The target is an IS110 family transposase from Enterobacteriaceae.

Target sequence: MTVYIGIDIARRKFDAAELCDGAYRCKTFENTPAGFTALYNWLKADSIPDIHVCLKATGNYGTALATFLYEKNLKVSVVNPARIKGFAASELTRTKTDKADSRLIARFCKAAQPDPWRPVPAPSENFRL

Starting binder: NKDEIIEELTDFLDEFDKENPQYKKELDEADEIIEYLDWMDFNEEDREKLMKMLEKFAEKYGDLFPEFIKIVLKIFQ

Backbone model:
């Protein structure tokens, strides 16, 4: 069983939606290390082994959270708004959203199975001349 | 381009917050404009929506955030 998490990240907070068997649970966390730990504990409360987290972030607001989740060995994808907006249009809805919400992002995660995100390696480690 | 303007806006808000920590609610409203800007296409409807949001923001905070409004308006240039 795989649980899909959609996260919409702003400057000081982020909204998370967990999608499991067509049902959602949602929570808001602070965009701080304490909020990252609270999210992790919230995710582990269900004791489900397969978790896929998709993040949509404005600018660079999501890098710290993505790095934290990656270091916790979670499957993490960072998704640009254009892909999420295209997915929303394809869901045969008549409602246009003014911005993504975490539930839409979770549905995108399940449907599109985006590639995992990885941190950029340090440049000096990769050069051999 | 859109990504460069958004980076300029987030940098501005971060610096403003450092110097003016009393304006957290106002900064949250400015962030809503940035989030819409990141989401929008540049069709006529979305541009009109952004302008309406910016007009309401300017009525409330135009004296506080003149530089923020100026940066957002670069989208239309």
């Amino acid at each position: 069983m795989t649980v899909y998490i959609g996260i919409d990240i702003a400057r000081r907070k982020f909204d998370a939606a967990e999608l499991c068997d067509g049902a959602y649970r949602c929570k808001t966390f602070e965009n701080t290390p304490a909020g990252f730990t609270a999210l992790y504990n919230w995710l582990k409360a269900d004791s489900i082994p397969d978790i896929h987290v998709c993040l949509k972030a404005t600018g660079n607001y999501g890098t710290a959270l993505a790095t934290f989740l990656y270091e916790k060995n979670l499957k993490v994808s960072v998704v640009n708004p254009a892909r999420i907006k295209g997915f929303a249009a394809s869901e045969l809805t008549r409602t246009k959203t003014d911005k993504a919400d975490s539930r839409l992002i979770a549905r995108f995660c399940k449907a599109a199975q985006p590639d995992p995100w990885r941190p950029v390696p340090a440049p000096s480690e990769n050069f051999r001349l | 381009n859109k990504d460069e303007i958004i980076e300029e806006l987030t940098d501005f808000l971060d610096e403003f917050d450092k110097e003016n920590p009393q304006y957290k609610k106002e900064l949250d409203e400015a962030d809503e404009i940035i989030e819409y800007l990141d989401w929008m296409d540049f069709n006529e409807e979305d541009r009109e929506k952004l302008m309406k949001m910016l007009e309401k923001f300017a009525e409330k905070y135009g004296d506080l955030f003149p530089e923020f409004i100026k940066i957002v308006l670069k989208i239309f240039q």

Every structure and outcome here was computed rather than measured, so each statement about binding is a prediction.

## Variant 1: D28→W/D46→S

The first variant replaced binder D28, in helix 2, with tryptophan and D46, in helix 3, with serine. The starting binder had no reliable placement on the target, so neither aspartate had known partners. The change seemed to hurt predicted binding. The placement stayed uncertain, leaving no contacts to explain the loss, and the starting design remained the running best.

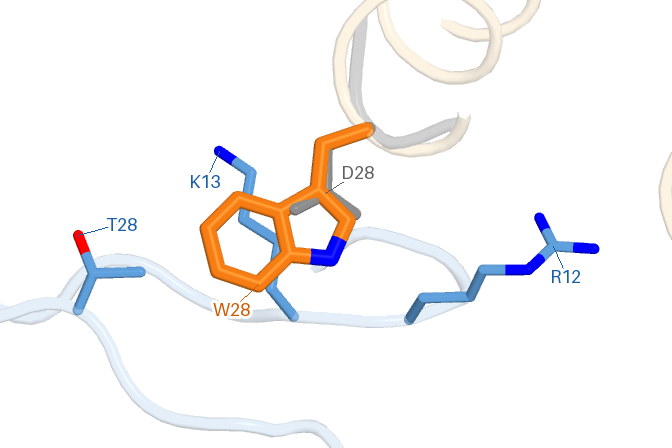
D28→W near target R12, K13 and T28, with the old binder laid onto the new pose, the old side chain gray, the new one orange and target residues blue. These views use one predicted model apiece and draw its polar contacts as dashes; the text goes by what most predictions agree on, which may be fewer bonds.

## Variant 2: T10→S

Binder T10, in helix 1 and without assignable contacts, lost its methyl group to become serine. With this replacement introduced, binding was predicted to stay about the same. S10 did lie against target Y61 and hydrogen-bond to it, but that brought no overall gain, and the replacement was not kept.

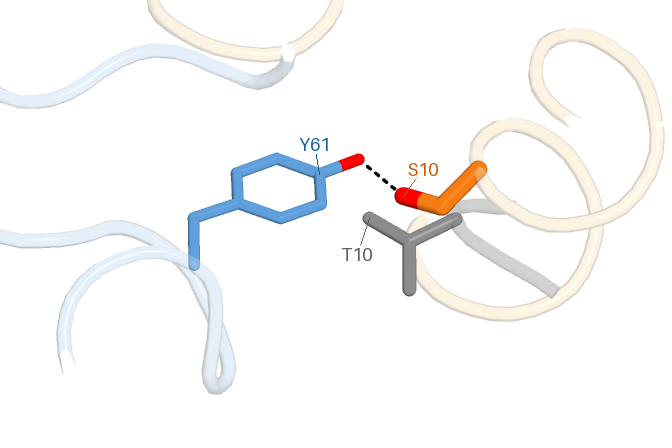
T10→S beside target Y61.

## Variant 3: D38→E/E45→D

Binder D38 in helix 2 was lengthened and E45 in helix 3 shortened, neither having a known partner. The binder appeared, in the model, to bind just as tightly. Both replacements preserved charge and the pose remained unresolved, so the starting design stood.

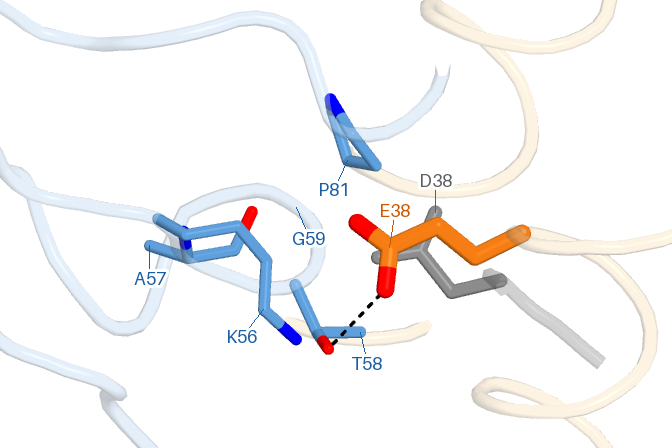
D38→E near target K56, A57, T58, G59 and P81.

## Variant 4: E35→D

Binder E35, another helix 2 acid with no established contacts, was shortened by a methylene. Introducing aspartate left the predicted affinity essentially unchanged. There was still no dependable pose in which to judge the shorter reach, and E35 stayed.

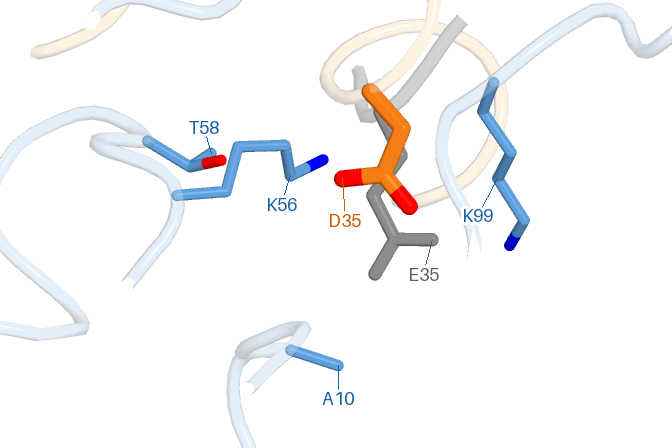
E35→D near target A10, K56, T58 and K99.

## Variant 5: W39→E/E45→S

The binder's W39 in helix 2 became an acid, while E45 in helix 3 became a small alcohol. Neither had identifiable partners. Given this pair, the model expected largely unaltered binding. Even removing a large aromatic ring left the placement unsettled, and neither replacement was carried forward.

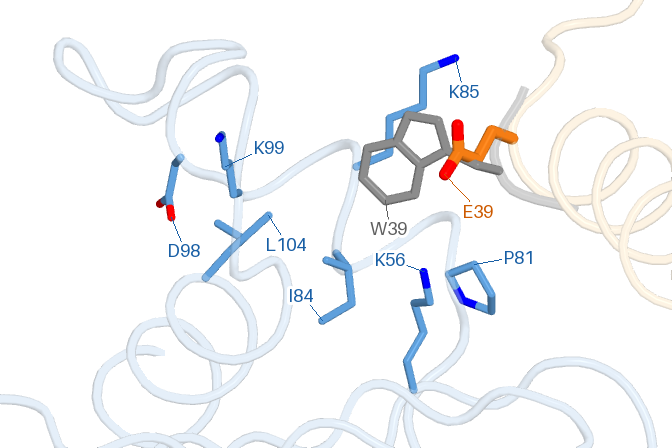
W39→E among target K56, P81, I84, K85, D98, K99 and L104.

## Variant 6: D38→H

Binder D38, still unplaced on the target, traded its carboxylate for an imidazole ring. Scoring put the predicted binding below that of the running best. Since glutamate had been tolerated here as part of a pair, lost charge or ring bulk might have mattered, but no trustworthy pose could confirm either. D38 was retained.

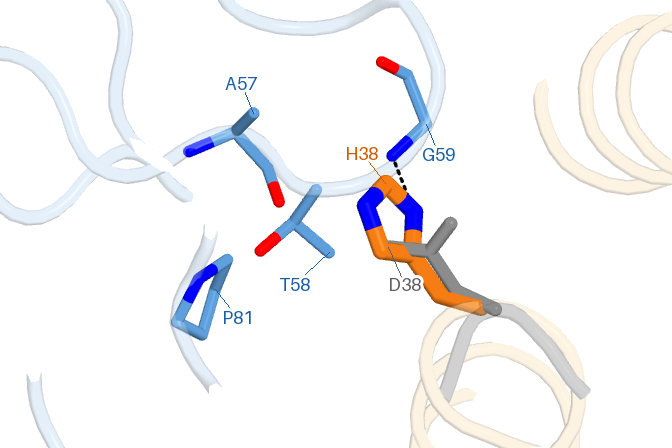
D38→H near target A57, T58, G59 and P81, with the old binder laid onto the new pose.

## Variant 7: T10→M

Binder T10, with no defined partner in the starting design, was replaced by the longer, nonpolar methionine. The change seemed to do nothing to predicted binding. M10 acquired no believable contacts, and threonine stayed.

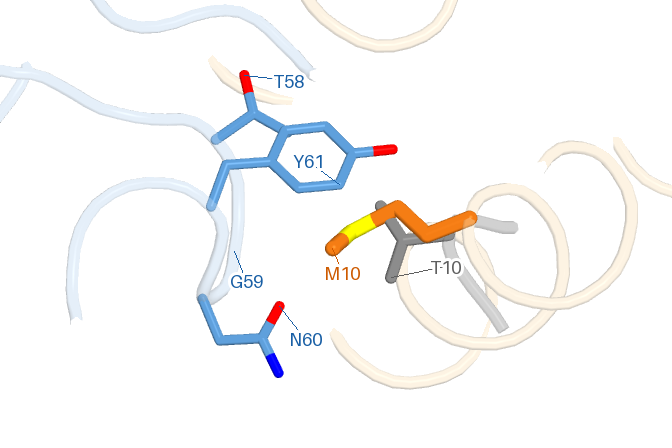
T10→M near target T58, G59, N60 and Y61.

## Variant 8: D31→Y/W39→H

Two helix 2 residues of the binder, both without known contacts, changed together: D31 to tyrosine and W39 to histidine. With these introduced, binding was predicted to weaken. The pose was again unreliable and the loss could not be assigned to either replacement, so both were dropped.

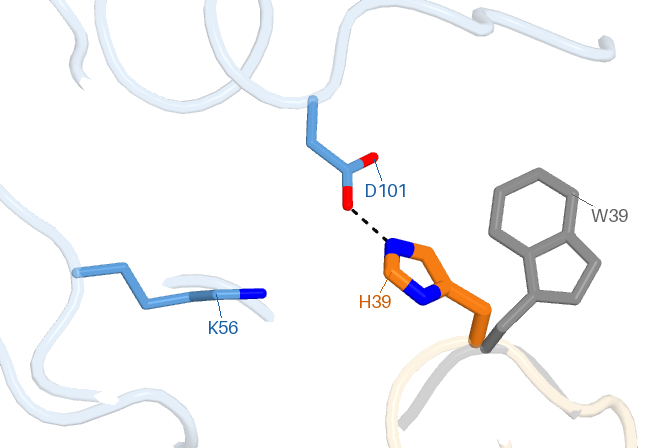
W39→H near target K56 and D101, with the old binder laid onto the new pose.

## Variant 9: N43→A

Binder N43, in the loop after helix 2 and with no traceable contacts, was trimmed to alanine. The modelled binder appeared to hold the target about as tightly as before. Removing the amide did not settle the pose, and the starting design remained the running best.

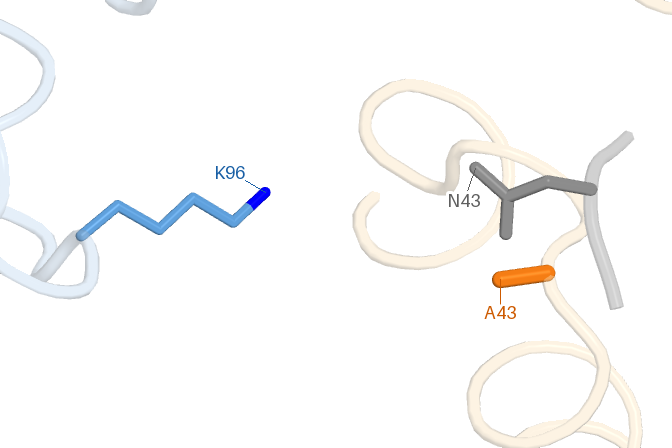
N43→A near target K96.

## Variant 10: D14→M

Binder D14 in helix 1, which had no established partner, became methionine. Introducing it greatly increased the predicted affinity. The binder now took up a well-defined position, with M14 resting against target N60 and Y61.

A flexible, nonpolar side chain can mould itself to a tyrosine ring, whereas an aspartate must shed tightly held water to approach one. That probably gave helix 1 an anchor. Location evidently mattered, since methionine a turn earlier, at position 10, had done nothing. This variant became the running best.

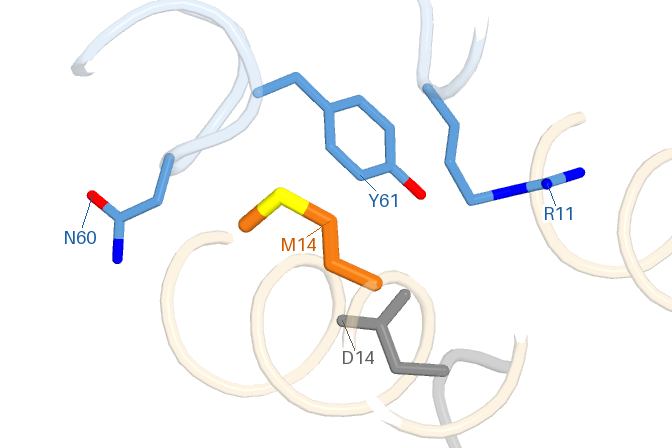
D14→M beside target R11, N60 and Y61.

## Variant 11: M14→K

Binder M14, lying against target N60 and Y61, was replaced by lysine, which is similarly long but charged. Given this replacement, the model expected diminished binding. K14 still touched Y61 but not N60, and binder E7 also lost its contact with N60. Lysine's aliphatic stem may have partly stood in for methionine, but with both aspartate and lysine faring worse, the site seemed to prefer an uncharged, hydrophobic residue. M14 was kept.

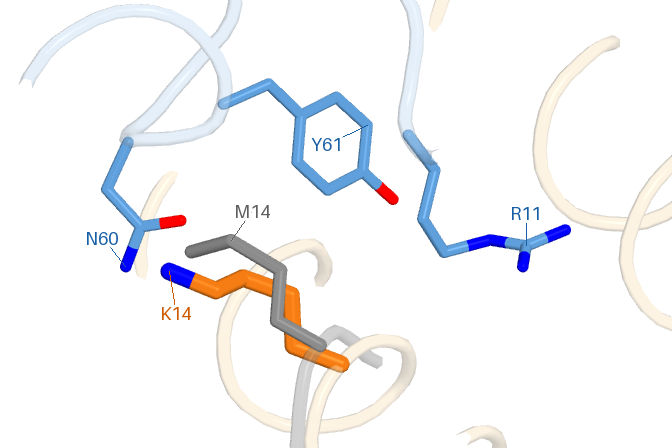
M14→K beside target R11, N60 and Y61.

## Variant 12: E7→F

Binder E7, in helix 1, sat against G59 and N60 in a target loop and was changed to phenylalanine. Scoring placed the predicted binding level with the running best. F7 touched the same residues. This small, polar stretch of loop probably offered a ring little extra hydrophobic surface, and the replacement was not adopted.

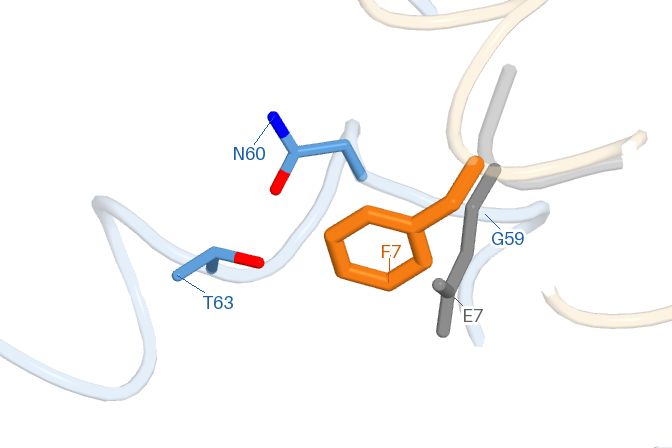
E7→F beside target G59, N60 and T63.

## Variant 13: E7→N

The same binder glutamate, against target G59 and N60, was next replaced by asparagine. The change seemed to help predicted binding. N7 touched only N60, and binder W39 lost a contact with target A100, so the contacts did not explain the gain. Removing the charge was unlikely to be the whole reason, because phenylalanine had done that too. Perhaps a compact, neutral amide fitted this polar loop more comfortably. N7 joined M14 in the running best.

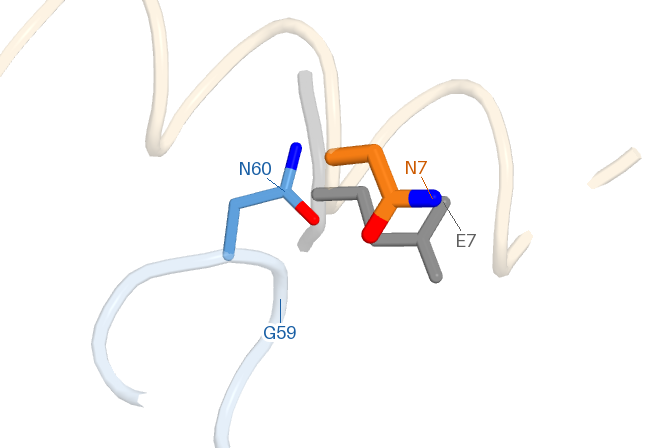
E7→N beside target G59 and N60.

## Variant 14: K24→Q

Binder K24, in helix 2, lay against target R12 and was changed to glutamine. With this introduced, binding was predicted to stay about the same. Q24 kept that contact and hydrogen-bonded to target R11 and R12. Elsewhere, binder E35 formed a salt bridge with target K99, and binder W39 met K99 and A100. An amide is a more natural neighbour for arginines than a lysine is, but exposed hydrogen bonds compete with water and may have added little. The running best kept K24.

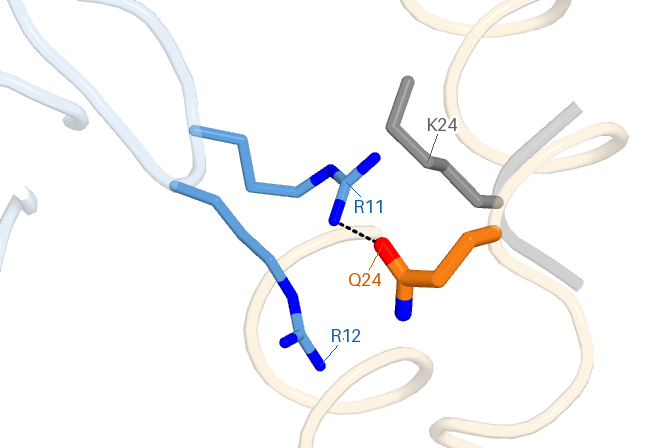
K24→Q beside target R11 and R12.

## Variant 15: I34→V

Binder I34 in helix 2, which leaned on target T58, was shortened to valine. The binder appeared just as tightly bound in the prediction. V34 still reached T58, suggesting that isoleucine's extra carbon contributed little. I34 stayed.

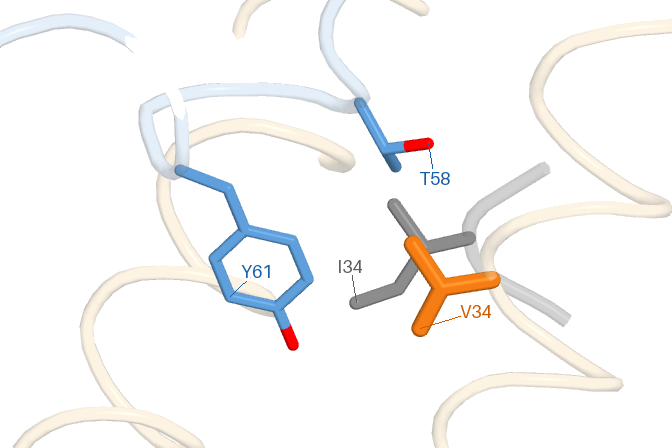
I34→V beside target T58 and Y61.

## Variant 16: I6→T/K24→Q

Binder I6, in helix 1 against target T58, became threonine, while K24, against target R12, again became glutamine. Introducing the pair increased the predicted affinity. T6 touched target G59 instead of T58, binder N7 now reached G59 as well, and Q24 once more hydrogen-bonded to R11 and R12.

Since K24→Q alone had made no difference on this same background, the gain pointed to I6→T or to the combination, though T6 was never tested by itself. A smaller, more polar side chain may have let helix 1 settle against the glycine. Both replacements entered the running best.

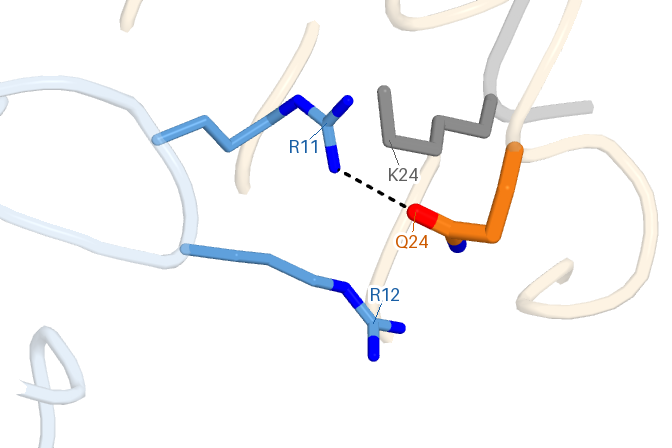
K24→Q, from the paired variant, beside target R11 and R12.

## Variant 17: T10→S/D38→S

Binder T10 now lay against target G59 and Y61 and hydrogen-bonded to the N60 backbone, while binder D38 hydrogen-bonded to target T58 and touched T58 and P81. Both became serine. Given the pair, the model expected essentially unaltered binding.

S10 preserved the threonine's contacts, but S38 lost the hydrogen bond and only grazed target A57 and P81. Meanwhile binder E35 formed a salt bridge with target K56, which binder W39 also touched. Those additions may have offset the losses. The running best was unchanged.

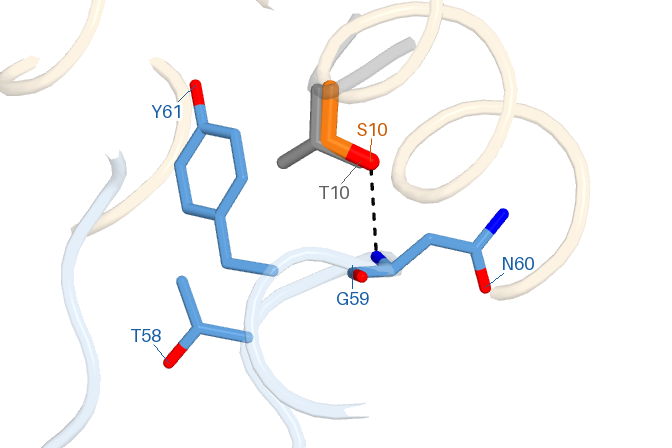
T10→S, from the paired variant, beside target T58, G59, N60 and Y61.

## Variant 18: T10→S

Binder T10, against target G59 and Y61 and bonded to the N60 backbone, was then changed to serine alone. Scoring put the predicted binding below that of the running best. S10 kept the same partners, but binder T6 lost target G59, while binder W39 picked up target D98.

Threonine's methyl group may have helped seat helix 1 on the loop. That would have mattered little in the unplaced starting design, where serine was neutral, and in the preceding variant the shift accompanying D38→S may have masked the cost. T10 was retained.

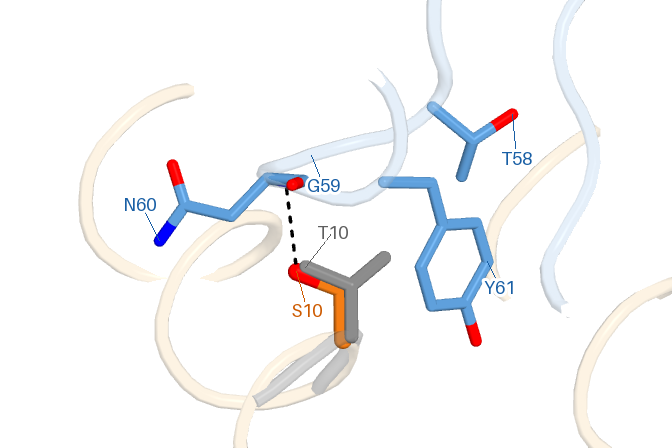
T10→S beside target T58, G59, N60 and Y61.

## Variant 19: L27→I

Binder L27, in helix 2 against target R11, was replaced by its isomer isoleucine. The change seemed to hurt predicted binding severely. I27 still touched R11, but binder D17 no longer lay against that arginine, and binder T6 and I34 gained contacts with target T58.

Isoleucine branches next to the backbone, making it less adaptable in a helix than leucine. It may have disturbed the packing around R11 and shifted the binder, although these modest contact changes hardly accounted for so large a loss. L27 stayed.

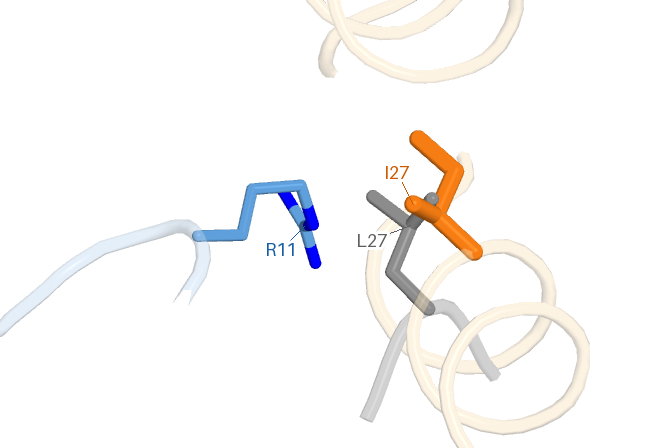
L27→I beside target R11.

## What the target wants from a binder

The best design overall was variant 16, carrying I6→T/E7→N/D14→M/K24→Q. It had a confidently modelled interface and was predicted to bind far better than the start.

Final binder: NKDEITNELTDFLMEFDKENPQYQKELDEADEIIEYLDWMDFNEEDREKLMKMLEKFAEKYGDLFPEFIKIVLKIFQ

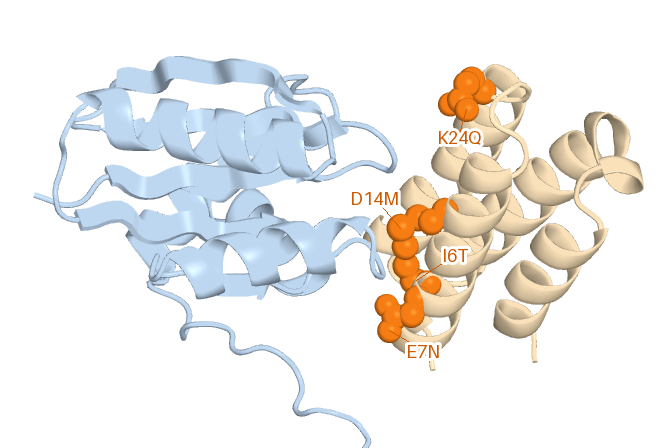
The whole final complex, with the target pale blue, the binder pale orange and the side chains that differ from the start as orange spheres.

The predictions favored, above all, a flexible hydrophobic residue at binder position 14, covering target N60 and Y61. Along the rest of helix 1 they favored compact polar side chains against the target's G59 and N60: T6, N7 and T10, the last reaching the N60 backbone. Binder D11 also hydrogen-bonded to N60.

The target's R11 and R12 were met by acids and an amide, alongside a leucine. Binder D17 formed salt bridges with both arginines, D28 and D31 did so with R11, Q24 supplied hydrogen bonds, and L27 lay against R11. D31 also hydrogen-bonded to target Y61. Farther along, binder D38 engaged target T58 and P81, while target K85 was held by binder W39, partly through a backbone hydrogen bond, and by a salt bridge from D41. Most of these roles were read from the structure rather than isolated by replacements, and D38 could give way to serine in one pairing.

The predictions argued against a charge at binder position 14, isoleucine at 27 and serine alone at 10 once the interface had formed, while an aromatic ring at 7 brought nothing. Extra contacts did not by themselves signal stronger predicted binding, and even a conservative replacement could be costly where side-chain shape seemed to matter.